# Design review: a two-helix minibinder for a bacterial transcriptional regulator

The target is a putative transcriptional regulator protein from Bacteria.

Target sequence: MKSFGDRLREARKAAGLTQEQLGFSLGVTKSSISAWENDRETPSFRLLPMLRVVLKRSLDDLVCGHVPSARLQEASPDYALQARDPHEQALLTRYRNMPARRREAVLELLKPDKG

Starting binder, 65 residues: MSEEEIEERIERRLERYMFVYLEMYIESMLRKYGEEPTEEELEEFIERMYKELPIIREELREEEQ

Predicted structure:
Amino acid sequence: MKSFGDRLREARKAAGLTQEQLGFSLGVTKSSISAWENDRETPSFRLLPMLRVVLKRSLDDLVCGHVPSARLQEASPDYALQARDPHEQALLTRYRNMPARRREAVLELLKPDKG
Amino acid sequence: MSEEEIEERIERRLERYMFVYLEMYIESMLRKYGEEPTEEELEEFIERMYKELPIIREELREEEQ
Repeated sequence: MKSFGDRLREARKAAGLTQEQLGFSLGVTKSSISAWENDRETPSFRLLPMLRVVLKRSLDDLVCGHVPSARLQEASPDYALQARDPHEQALLTRYRNMPARRREAVLELLKPDKG
Repeated sequence: MSEEEIEERIERRLERYMFVYLEMYIESMLRKYGEEPTEEELEEFIERMYKELPIIREELREEEQ
């Protein structure tokens, strides 16, 4: 099971780029690339479009790899009645499948403000 | 493929990406500090993700076409 960092490193090498060259293409440091590839940080969403272009990989491949869709398809909208938009609803639903300690923290953060 | 079918697929992909990023964030915090993120840290990360969602939605829309 490959991590995001492992997939990023493989895609970078397949594109024939060093960490420094990839960082230059994205406007970030070599240090940032190293942190991503070692799973110590994640790239912000805003960088994903350029990653797709530079590495010539689909976003599904970069972000998700070969994660089985069946488990992720269990995200049901029934669970996120109070979320303000569909993505908040989906996030709440998927988080239910995480360990309980993580699930509780995220659900607490996603609750609407009480008056 | 109809616009509705494309939008539904984009929504499923966005949902999957948000979930993966949340898991990656939690894993990175465990790796760095040996502890899961606090509720405040989770909230800040989730808010950042939601602010950037339009960027990914547009990119996914382009991939679908």

Nobody has measured how tightly these designs bind; every structure and every verdict below is computed.

## Helix 1 and helix 2 around the target's Phe45

Round 1 makes a single mutation in the binder's helix 1, valine in place of Tyr21. The tyrosine hydrogen-bonds to the backbone of the target's Pro43 and lies against Pro43, Phe45, Leu48 and Val63. The mutation is expected to hurt binding badly, so the starting design remains the template. The variant has no trustworthy modelled placement, so its new contacts cannot be read. Valine is smaller and has no hydroxyl, which probably costs both the hydrogen bond and much of the contact.

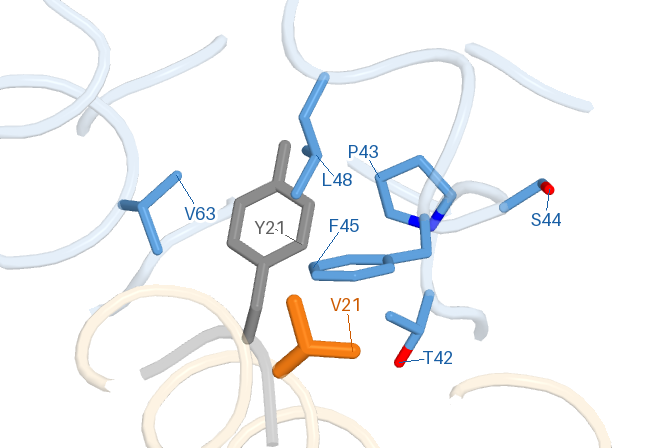
Valine in place of Tyr21, with the old side chain in gray, the new one in orange and target residues including Pro43, Phe45, Leu48 and Val63 in blue. Throughout, dashed lines are the polar contacts of just the one model drawn; a bond that most other predictions lack is treated as absent in the text.

Round 2 combines four mutations: phenylalanine in place of Met18 and arginine in place of Leu30 on helix 1, then arginine in place of Leu42 and phenylalanine in place of Ile56 on helix 2. Met18 only grazes the target's Phe45, Leu30 and Leu42 have no lasting contact, and Ile56 rests on the target's Phe45 and Leu48. Together they are expected to hurt, and the template stands. Again the model gives no dependable placement, and nothing here separates the four.

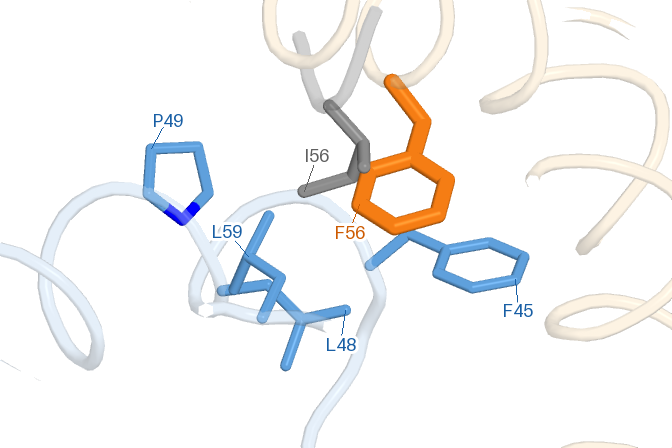
Phenylalanine in place of Ile56, near the target's Phe45, Leu48, Pro49 and Leu59.

Round 3 moves to the far end of helix 2, with arginine in place of Glu63. The glutamate forms a salt bridge with the target's Arg52, touches Arg52, Ser58 and Leu59, and hydrogen-bonds to the backbone of Leu59. This change, too, is expected to hurt, and the template is kept. The new arginine sits near the target's Arg52, so repulsion between two positive charges is the likely reason. The binder also settles differently: Tyr17 loses a hydrogen bond to the backbone of Leu59, and Glu52 its salt bridge with Arg46.

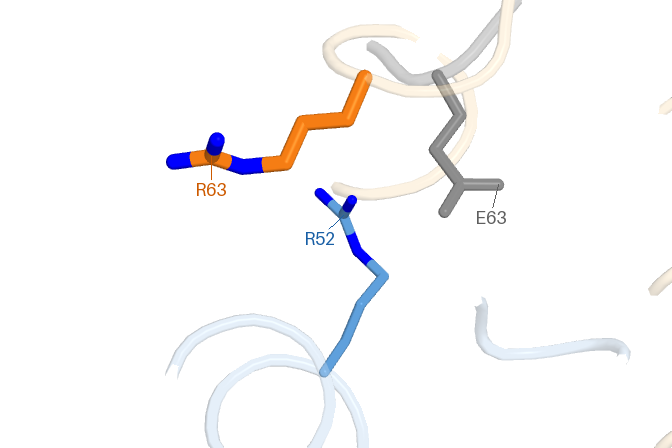
Arginine in place of Glu63, beside the target's Arg52, with the old binder laid onto the new pose.

## The loop at the target's Arg40 and Glu41

Round 4 puts arginine in place of Ser28, a helix 1 residue that touches the target's Arg40. The mutation is expected to help, and it becomes part of the template. Arg28 now reaches both Arg40 and Glu41 of the target, and its positive charge probably suits the acidic Glu41. The gain comes despite some losses: as the binder shifts, Lys32 gives up its salt bridge with Glu41, and Tyr21 trades its contact with Leu48 for one with Thr42.

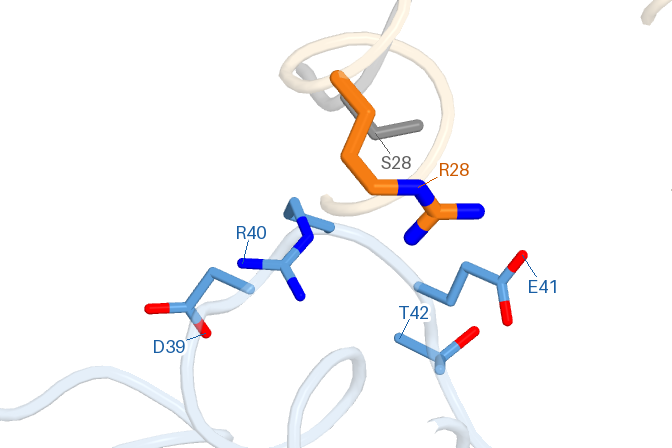
Arginine in place of Ser28, near the target's Asp39, Arg40, Glu41 and Thr42, with the old binder laid onto the new pose.

Round 5 pairs valine in place of Arg28 with tryptophan in place of Glu39 on helix 2. Arg28 lies against the target's Arg40 and Glu41, while Glu39 has no lasting contact. The pair is expected to hurt a great deal, so Arg28 and Glu39 stay. Val28 still touches Arg40 and Glu41, and Trp39 finds the target's Arg102, so contacts alone do not explain so large a drop. Losing the positive charge beside Glu41 may contribute, but the tryptophan cannot be ruled out.

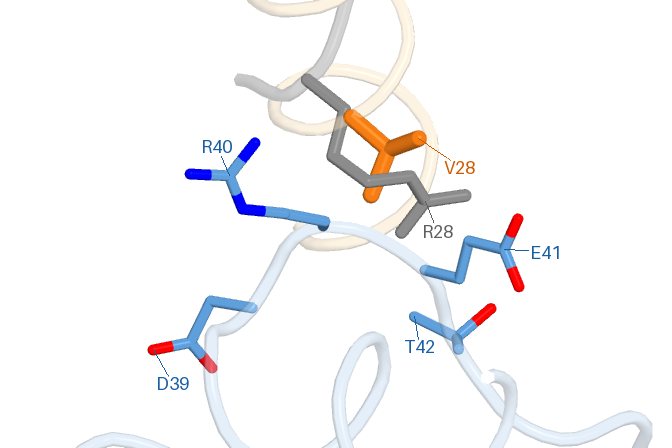
Valine in place of Arg28, near the target's Asp39, Arg40, Glu41 and Thr42.

## Helix 2 over the target's Phe45, Arg46 and Leu59

Round 6 brings four mutations: arginine in place of Lys32 on helix 1, and leucine in place of Met49, aspartate in place of Glu52 and glycine in place of Glu59 on helix 2. Lys32 has no lasting contact at this stage. Met49 sits on the target's Phe45, Glu52 touches Phe45 and hydrogen-bonds to the backbone of Phe45 and Arg46, and Glu59 forms a salt bridge with Arg52. The set is expected to help, and all four enter the template. Arg32 now pairs with the target's Glu41 and hydrogen-bonds to the backbone of Arg40; Asp52 gains a salt bridge with Arg46; Leu49 keeps Phe45; Gly59 retains only a light touch on Pro49 and Leu59. The new charge pairs may outweigh the one lost at Arg52, though the four are never separated.

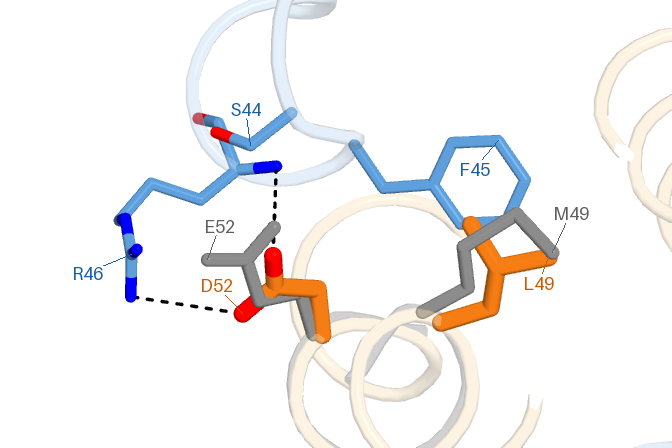
Aspartate in place of Glu52 and leucine in place of Met49, near the target's Ser44, Phe45 and Arg46, with the old binder laid onto the new pose.

Round 7 tests asparagine in place of Leu60, a helix 2 residue resting on the target's Leu59. A large loss is predicted, and the template keeps its leucine. Asn60 has no lasting contact with the target, and a polar side chain is probably a poor partner for greasy Leu59. Elsewhere, the salt bridge between the binder's Arg28 and the target's Glu41 disappears.

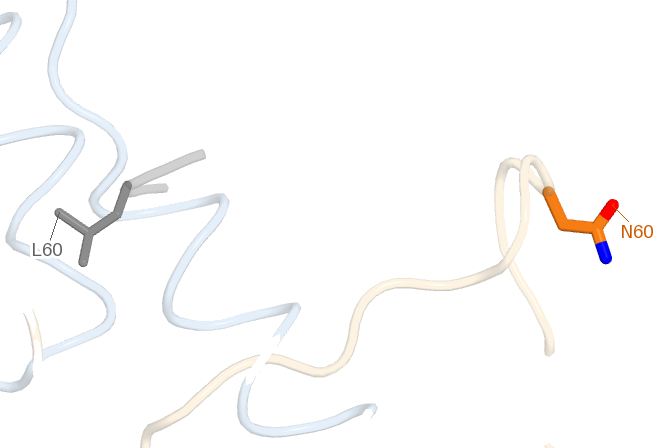
Asparagine in place of Leu60, with the old binder laid onto the new pose and no target residue close enough to be drawn.

Round 8 spreads four mutations over both helices: methionine in place of Arg13, glutamine in place of Leu30, methionine in place of Glu39 and methionine in place of Leu53. Arg13 forms a salt bridge with the target's Asp60, Leu53 touches Phe45 and Leu109, and the other two have no lasting contact. The combination is expected to hurt, and none of it is carried forward. Met39 gains the target's Arg102, Ala105 and Val106, but Met13 and Met53 keep only slight contacts and Gln30 finds none. Uncharged methionine cannot replace the salt bridge to Asp60, a likely part of the cost.

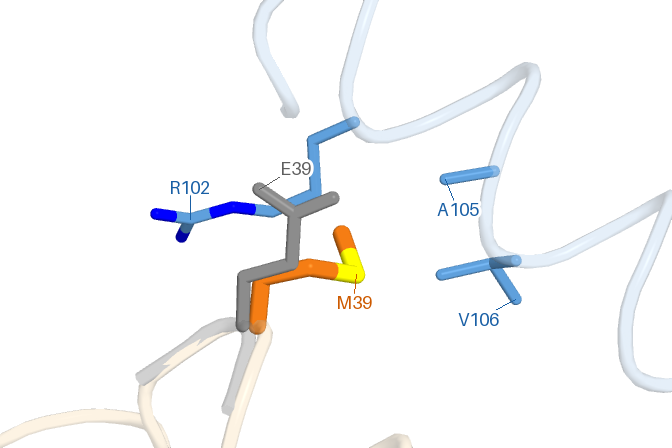
Methionine in place of Glu39, near the target's Arg102, Ala105 and Val106, with the old binder laid onto the new pose.

Round 9 is a lone mutation on helix 1, methionine in place of Leu22, which touches the target's Leu91. It is expected to make almost no difference, and the template is left unchanged. Met22 contacts Val106 instead. Both side chains are greasy and similar in size, which probably explains the tie.

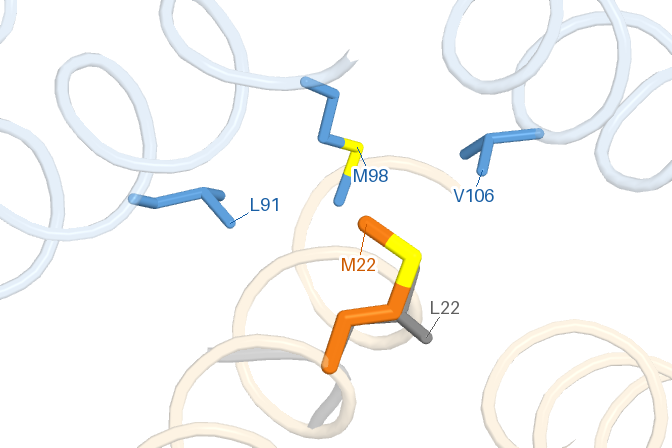
Methionine in place of Leu22, near the target's Leu91, Met98 and Val106, with the old binder laid onto the new pose.

Round 10 groups tyrosine in place of Leu14, leucine in place of Met24, glutamine in place of Arg32 and tyrosine in place of Asp52. Leu14 grazes the target's Leu110, Met24 touches Phe4 and Thr42, Arg32 pairs with Glu41, and Asp52 pairs with Arg46. As a group they are expected to hurt severely, so the template holds. The model offers no placement worth reading. Two of the changes remove a charge that faces its opposite on the target, a plausible but unisolated cause.

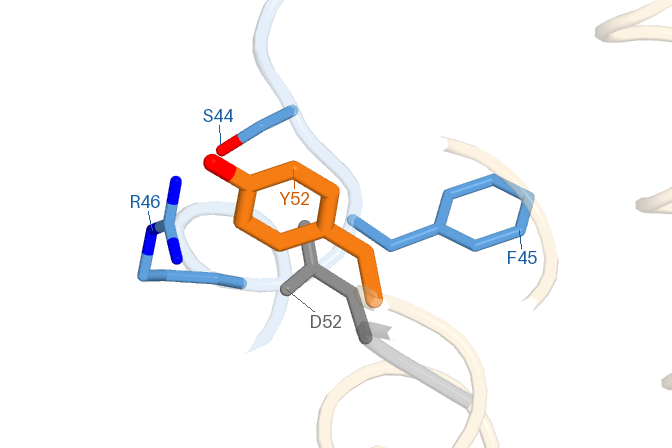
Tyrosine in place of Asp52, near the target's Ser44, Phe45 and Arg46, with the variant laid onto the earlier design's pose.

## The connecting loop and the target's Arg94

Round 11 joins arginine in place of Glu36, in the loop between the binder's helices, with leucine in place of Ile55 on helix 2. Glu36 forms a salt bridge with the target's Arg94, and Ile55 lies on Arg46. The double change is expected to hurt strongly and is dropped. Leu55 still covers Arg46, but Arg36 has no lasting contact. Reversing the charge opposite Arg94 is the likelier culprit, though the two mutations are not tested apart.

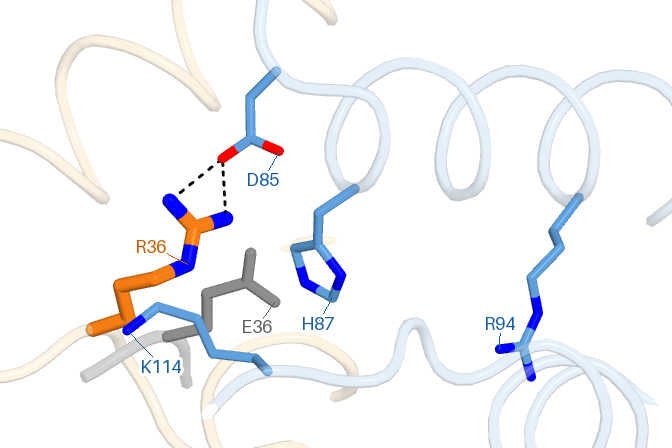
Arginine in place of Glu36, near the target's Asp85, His87, Arg94 and Lys114.

## Both helices revisited, from Glu41 to Leu109

Round 12 places phenylalanine in place of Arg28, methionine in place of Leu49, leucine in place of Tyr50 and glutamate in place of Asp52. Arg28 pairs with the target's Glu41, Leu49 sits on Phe45, Tyr50 touches Leu109, and Asp52 pairs with Arg46. Binding is expected to suffer heavily, and the template is retained. Phe28 touches four target residues, Asp39 through Thr42, yet cannot form a salt bridge with Glu41. Met49 keeps Phe45, Leu50 loses Leu109, and Glu52 keeps its backbone hydrogen bonds but not the salt bridge. The lost charge pairs may matter most, but the round does not prove it.

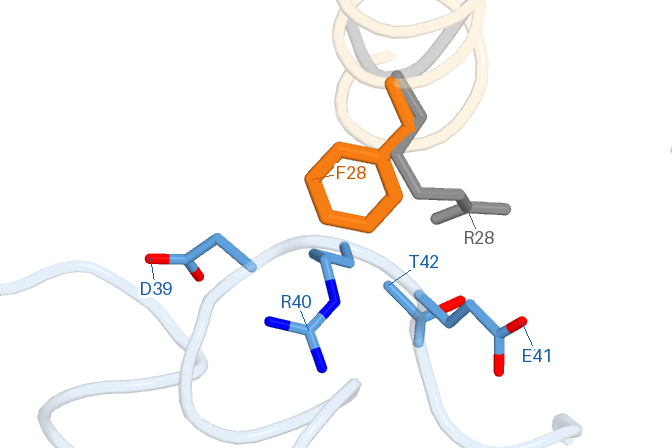
Phenylalanine in place of Arg28, near the target's Asp39, Arg40, Glu41 and Thr42, with the old binder laid onto the new pose.

Round 13 changes helix 1 at four places: valine for Leu14, threonine for Tyr17, tryptophan for Val20 and leucine for Arg32. Tyr17 touches the target's Phe45, Leu59, Asp60, Val63 and Cys64, with hydrogen bonds to Asp60 and to the backbone of Leu59 and Asp60. Leu14 grazes Leu110, Val20 meets Val63, and Arg32 pairs with Glu41. A severe loss is predicted, leaving the template as it was. With no reliable placement, the new contacts are unknown. Threonine is far smaller than tyrosine and probably cannot cover the same surface.

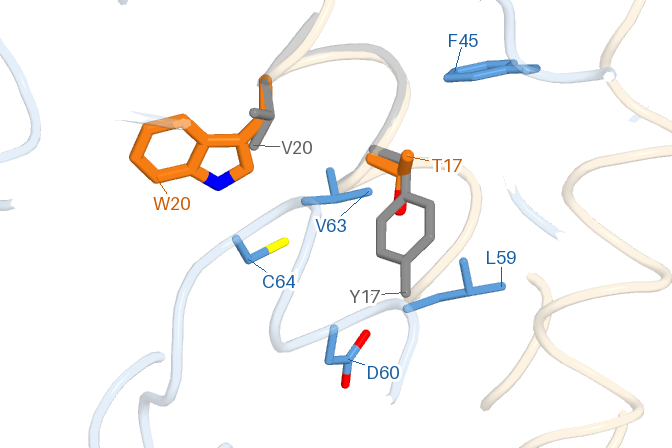
Threonine in place of Tyr17 and tryptophan in place of Val20, near the target's Phe45, Leu59, Asp60, Val63 and Cys64, with the variant laid onto the earlier design's pose.

Round 14 isolates position 49, with phenylalanine in place of the leucine that sits on the target's Phe45. This is expected to hurt, and Leu49 remains. Phe49 still meets the target's Phe45, as does the binder's own Phe45, but Tyr17 and Leu53 lose their contacts there. The bulkier ring may be crowding its neighbors.

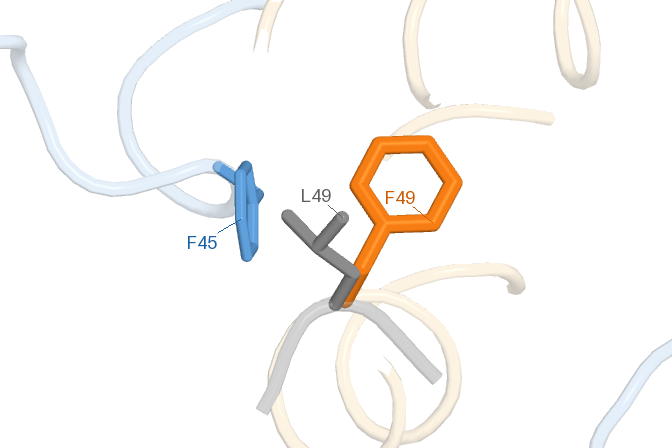
Phenylalanine in place of Leu49, at the target's Phe45, with the old binder laid onto the new pose.

Round 15 sets tryptophan in place of Arg57, whose side chain hydrogen-bonds to the backbone of the target's Leu109. Predicted binding is essentially level, and the template does not change. Trp57 lies on Pro112 instead, and the binder's Glu11 gains a salt bridge with Lys111 while Arg28 loses its own with Glu41. These gains and losses may roughly cancel.

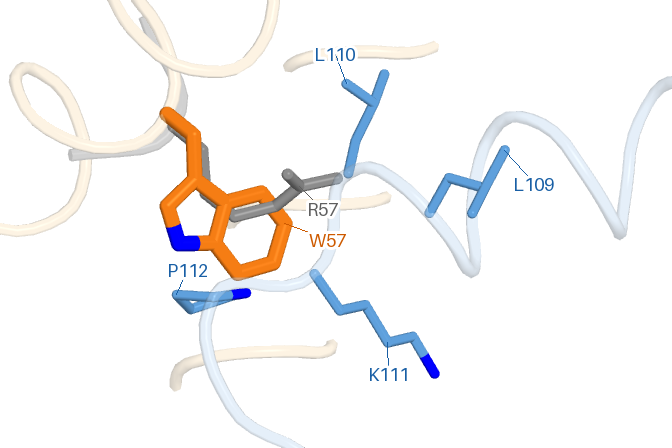
Tryptophan in place of Arg57, near the target's Leu109, Leu110, Lys111 and Pro112.

Round 16 trims several side chains: leucine in place of Arg28, histidine in place of Leu49, alanine in place of Tyr50 and glycine in place of Ile55. The originals touch, in turn, the target's Arg40 and Glu41, Phe45, Leu109, and Arg46. The set is expected to hurt very much, and the template survives intact. Leu28 keeps only a faint touch on Asp39 and Arg40, and Gly55 has no lasting contact, whereas His49 and Ala50 hold theirs. Lost charge at 28 and lost bulk at 55 are both plausible reasons.

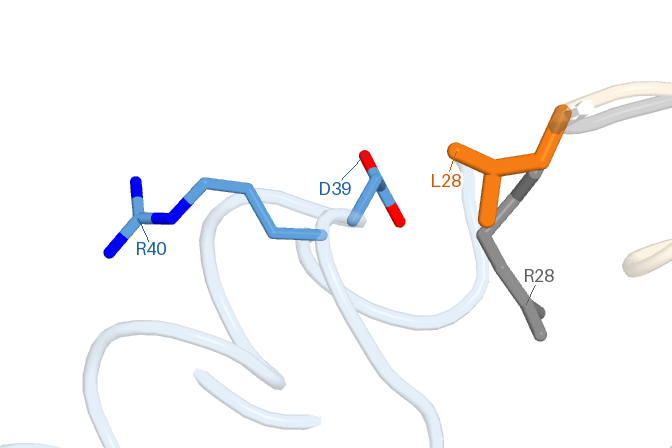
Leucine in place of Arg28, near the target's Asp39 and Arg40, with the old binder laid onto the new pose.

Round 17 asks about position 28 alone, with lysine in place of Arg28. Here the arginine touches the target's Arg40 and Glu41 and forms a salt bridge with Glu41. Even this mild swap is expected to hurt, and arginine stays. Lys28 preserves the salt bridge but leaves Arg40, so positive charge alone does not seem to be enough. The shifted binder also loses the salt bridge between its Glu36 and the target's Arg94.

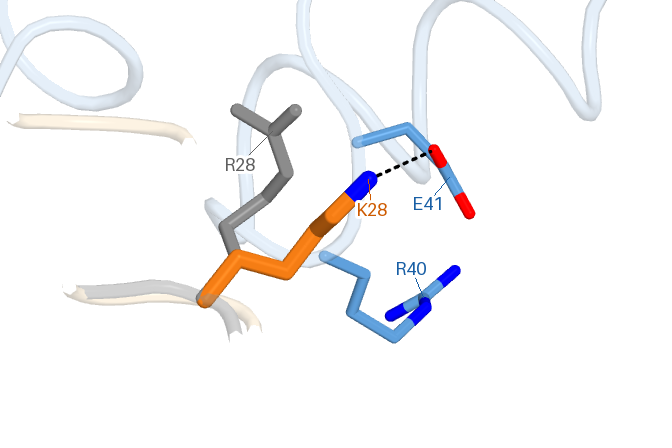
Lysine in place of Arg28, near the target's Arg40 and Glu41, with the old binder laid onto the new pose.

## The target's Leu109 and Leu110, with Phe45 and Leu48

Round 18 changes two neighbors on helix 2, leucine in place of Ile56 and isoleucine in place of Arg57. Ile56 lies on the target's Phe45, Leu48 and Pro49; Arg57 hydrogen-bonds to the backbone of Leu109. The pair is expected to help, and both join the template. Leu56 keeps Phe45 and Leu48 but releases Pro49, while Ile57 covers Leu109 and Leu110. A greasy side chain probably suits those two leucines, though the credit belongs to the pair.

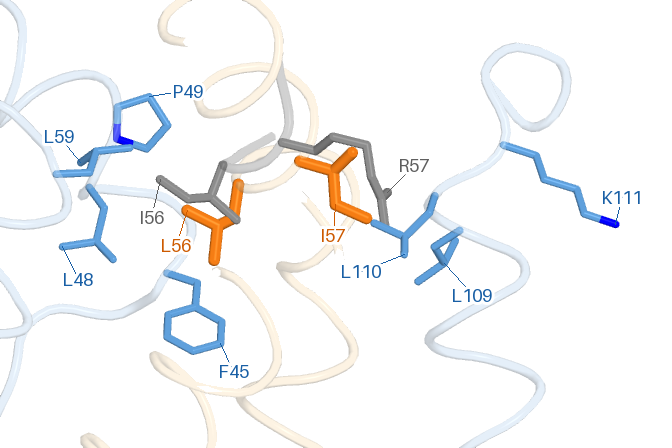
Leucine in place of Ile56 and isoleucine in place of Arg57, near the target's Phe45, Leu48, Leu109 and Leu110.

Round 19 assembles valine in place of Arg16, lysine in place of Arg32, threonine in place of Asp52 and phenylalanine in place of Leu56. Arg16 touches the target's Cys64, Arg32 now only brushes Arg40, Asp52 touches Phe45 and Arg46 and hydrogen-bonds to the backbone of Arg46, and Leu56 rests on Phe45 and Leu48. The outcome is expected to be much worse, so the template is kept. No believable placement emerges. Losing aspartate's negative charge near Arg46 may contribute, but the four cannot be disentangled.

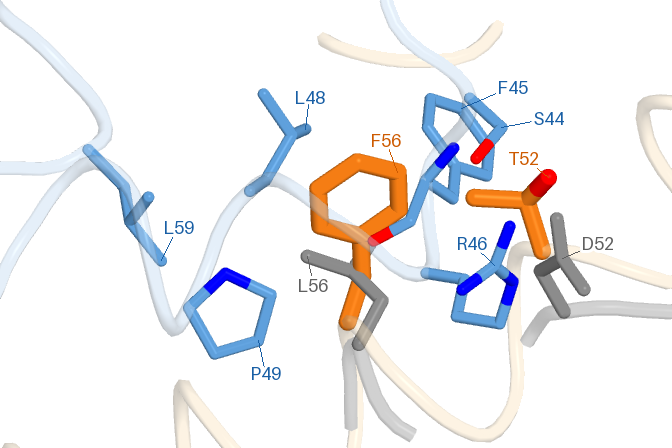
Threonine in place of Asp52 and phenylalanine in place of Leu56, near the target's Phe45, Arg46 and Leu48, with the variant laid onto the earlier design's pose.

## What this target wants from a binder

The best design overall is the template from round 18, carrying Arg28, Arg32, Leu49, Asp52, Leu56, Ile57 and Gly59. It is predicted to bind far better than the starting design.

Final binder: MSEEEIEERIERRLERYMFVYLEMYIERMLRRYGEEPTEEELEEFIERLYKDLPILIEGLREEEQ

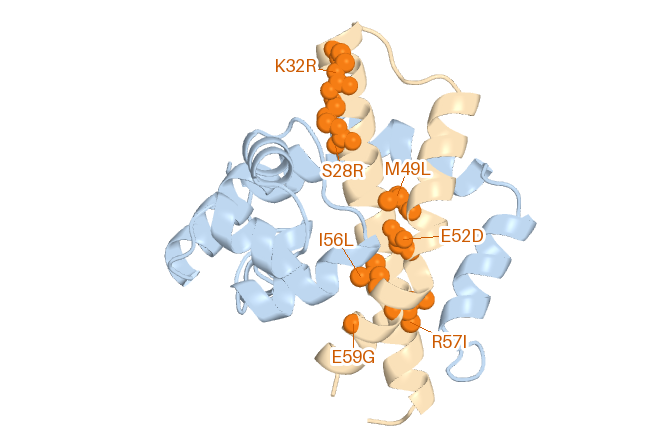
The whole final complex, with the target in pale blue, the binder in pale orange and the side chains that differ from the start as orange spheres.

The predictions favor a greasy center around the target's Phe45, framed by matched charges. On helix 1, Tyr21 should stay: its aromatic ring and hydroxyl serve Pro43 and Phe45, and valine is a poor substitute. Tyr17 looks similarly valuable beside Leu59 and Asp60, though it is tested only in a group.

Position 28 has the clearest preference. Arginine is favored over both serine and lysine in single swaps, and the groups containing valine, phenylalanine or leucine there all do badly. Arginine at 32 is less certain: it arrives in a helpful group, but its contacts fade later.

On helix 2, leucine suits position 49 better than phenylalanine does, and leucine at 60 should not become polar asparagine. Position 56 appears to want isoleucine or leucine; phenylalanine appears there only in losing groups. An acid at 52 fits the target's Arg46, with aspartate in the best design. Glu63 should keep its negative charge opposite Arg52, and Glu36 probably should opposite Arg94.

Some positions are more forgiving. Leucine and methionine are predicted to be equivalent at 22, and tryptophan matches arginine at 57, where isoleucine belongs to a helpful pair. Above all, avoid placing positive charge against the target's arginines, and do not assume that more contacts mean stronger predicted binding.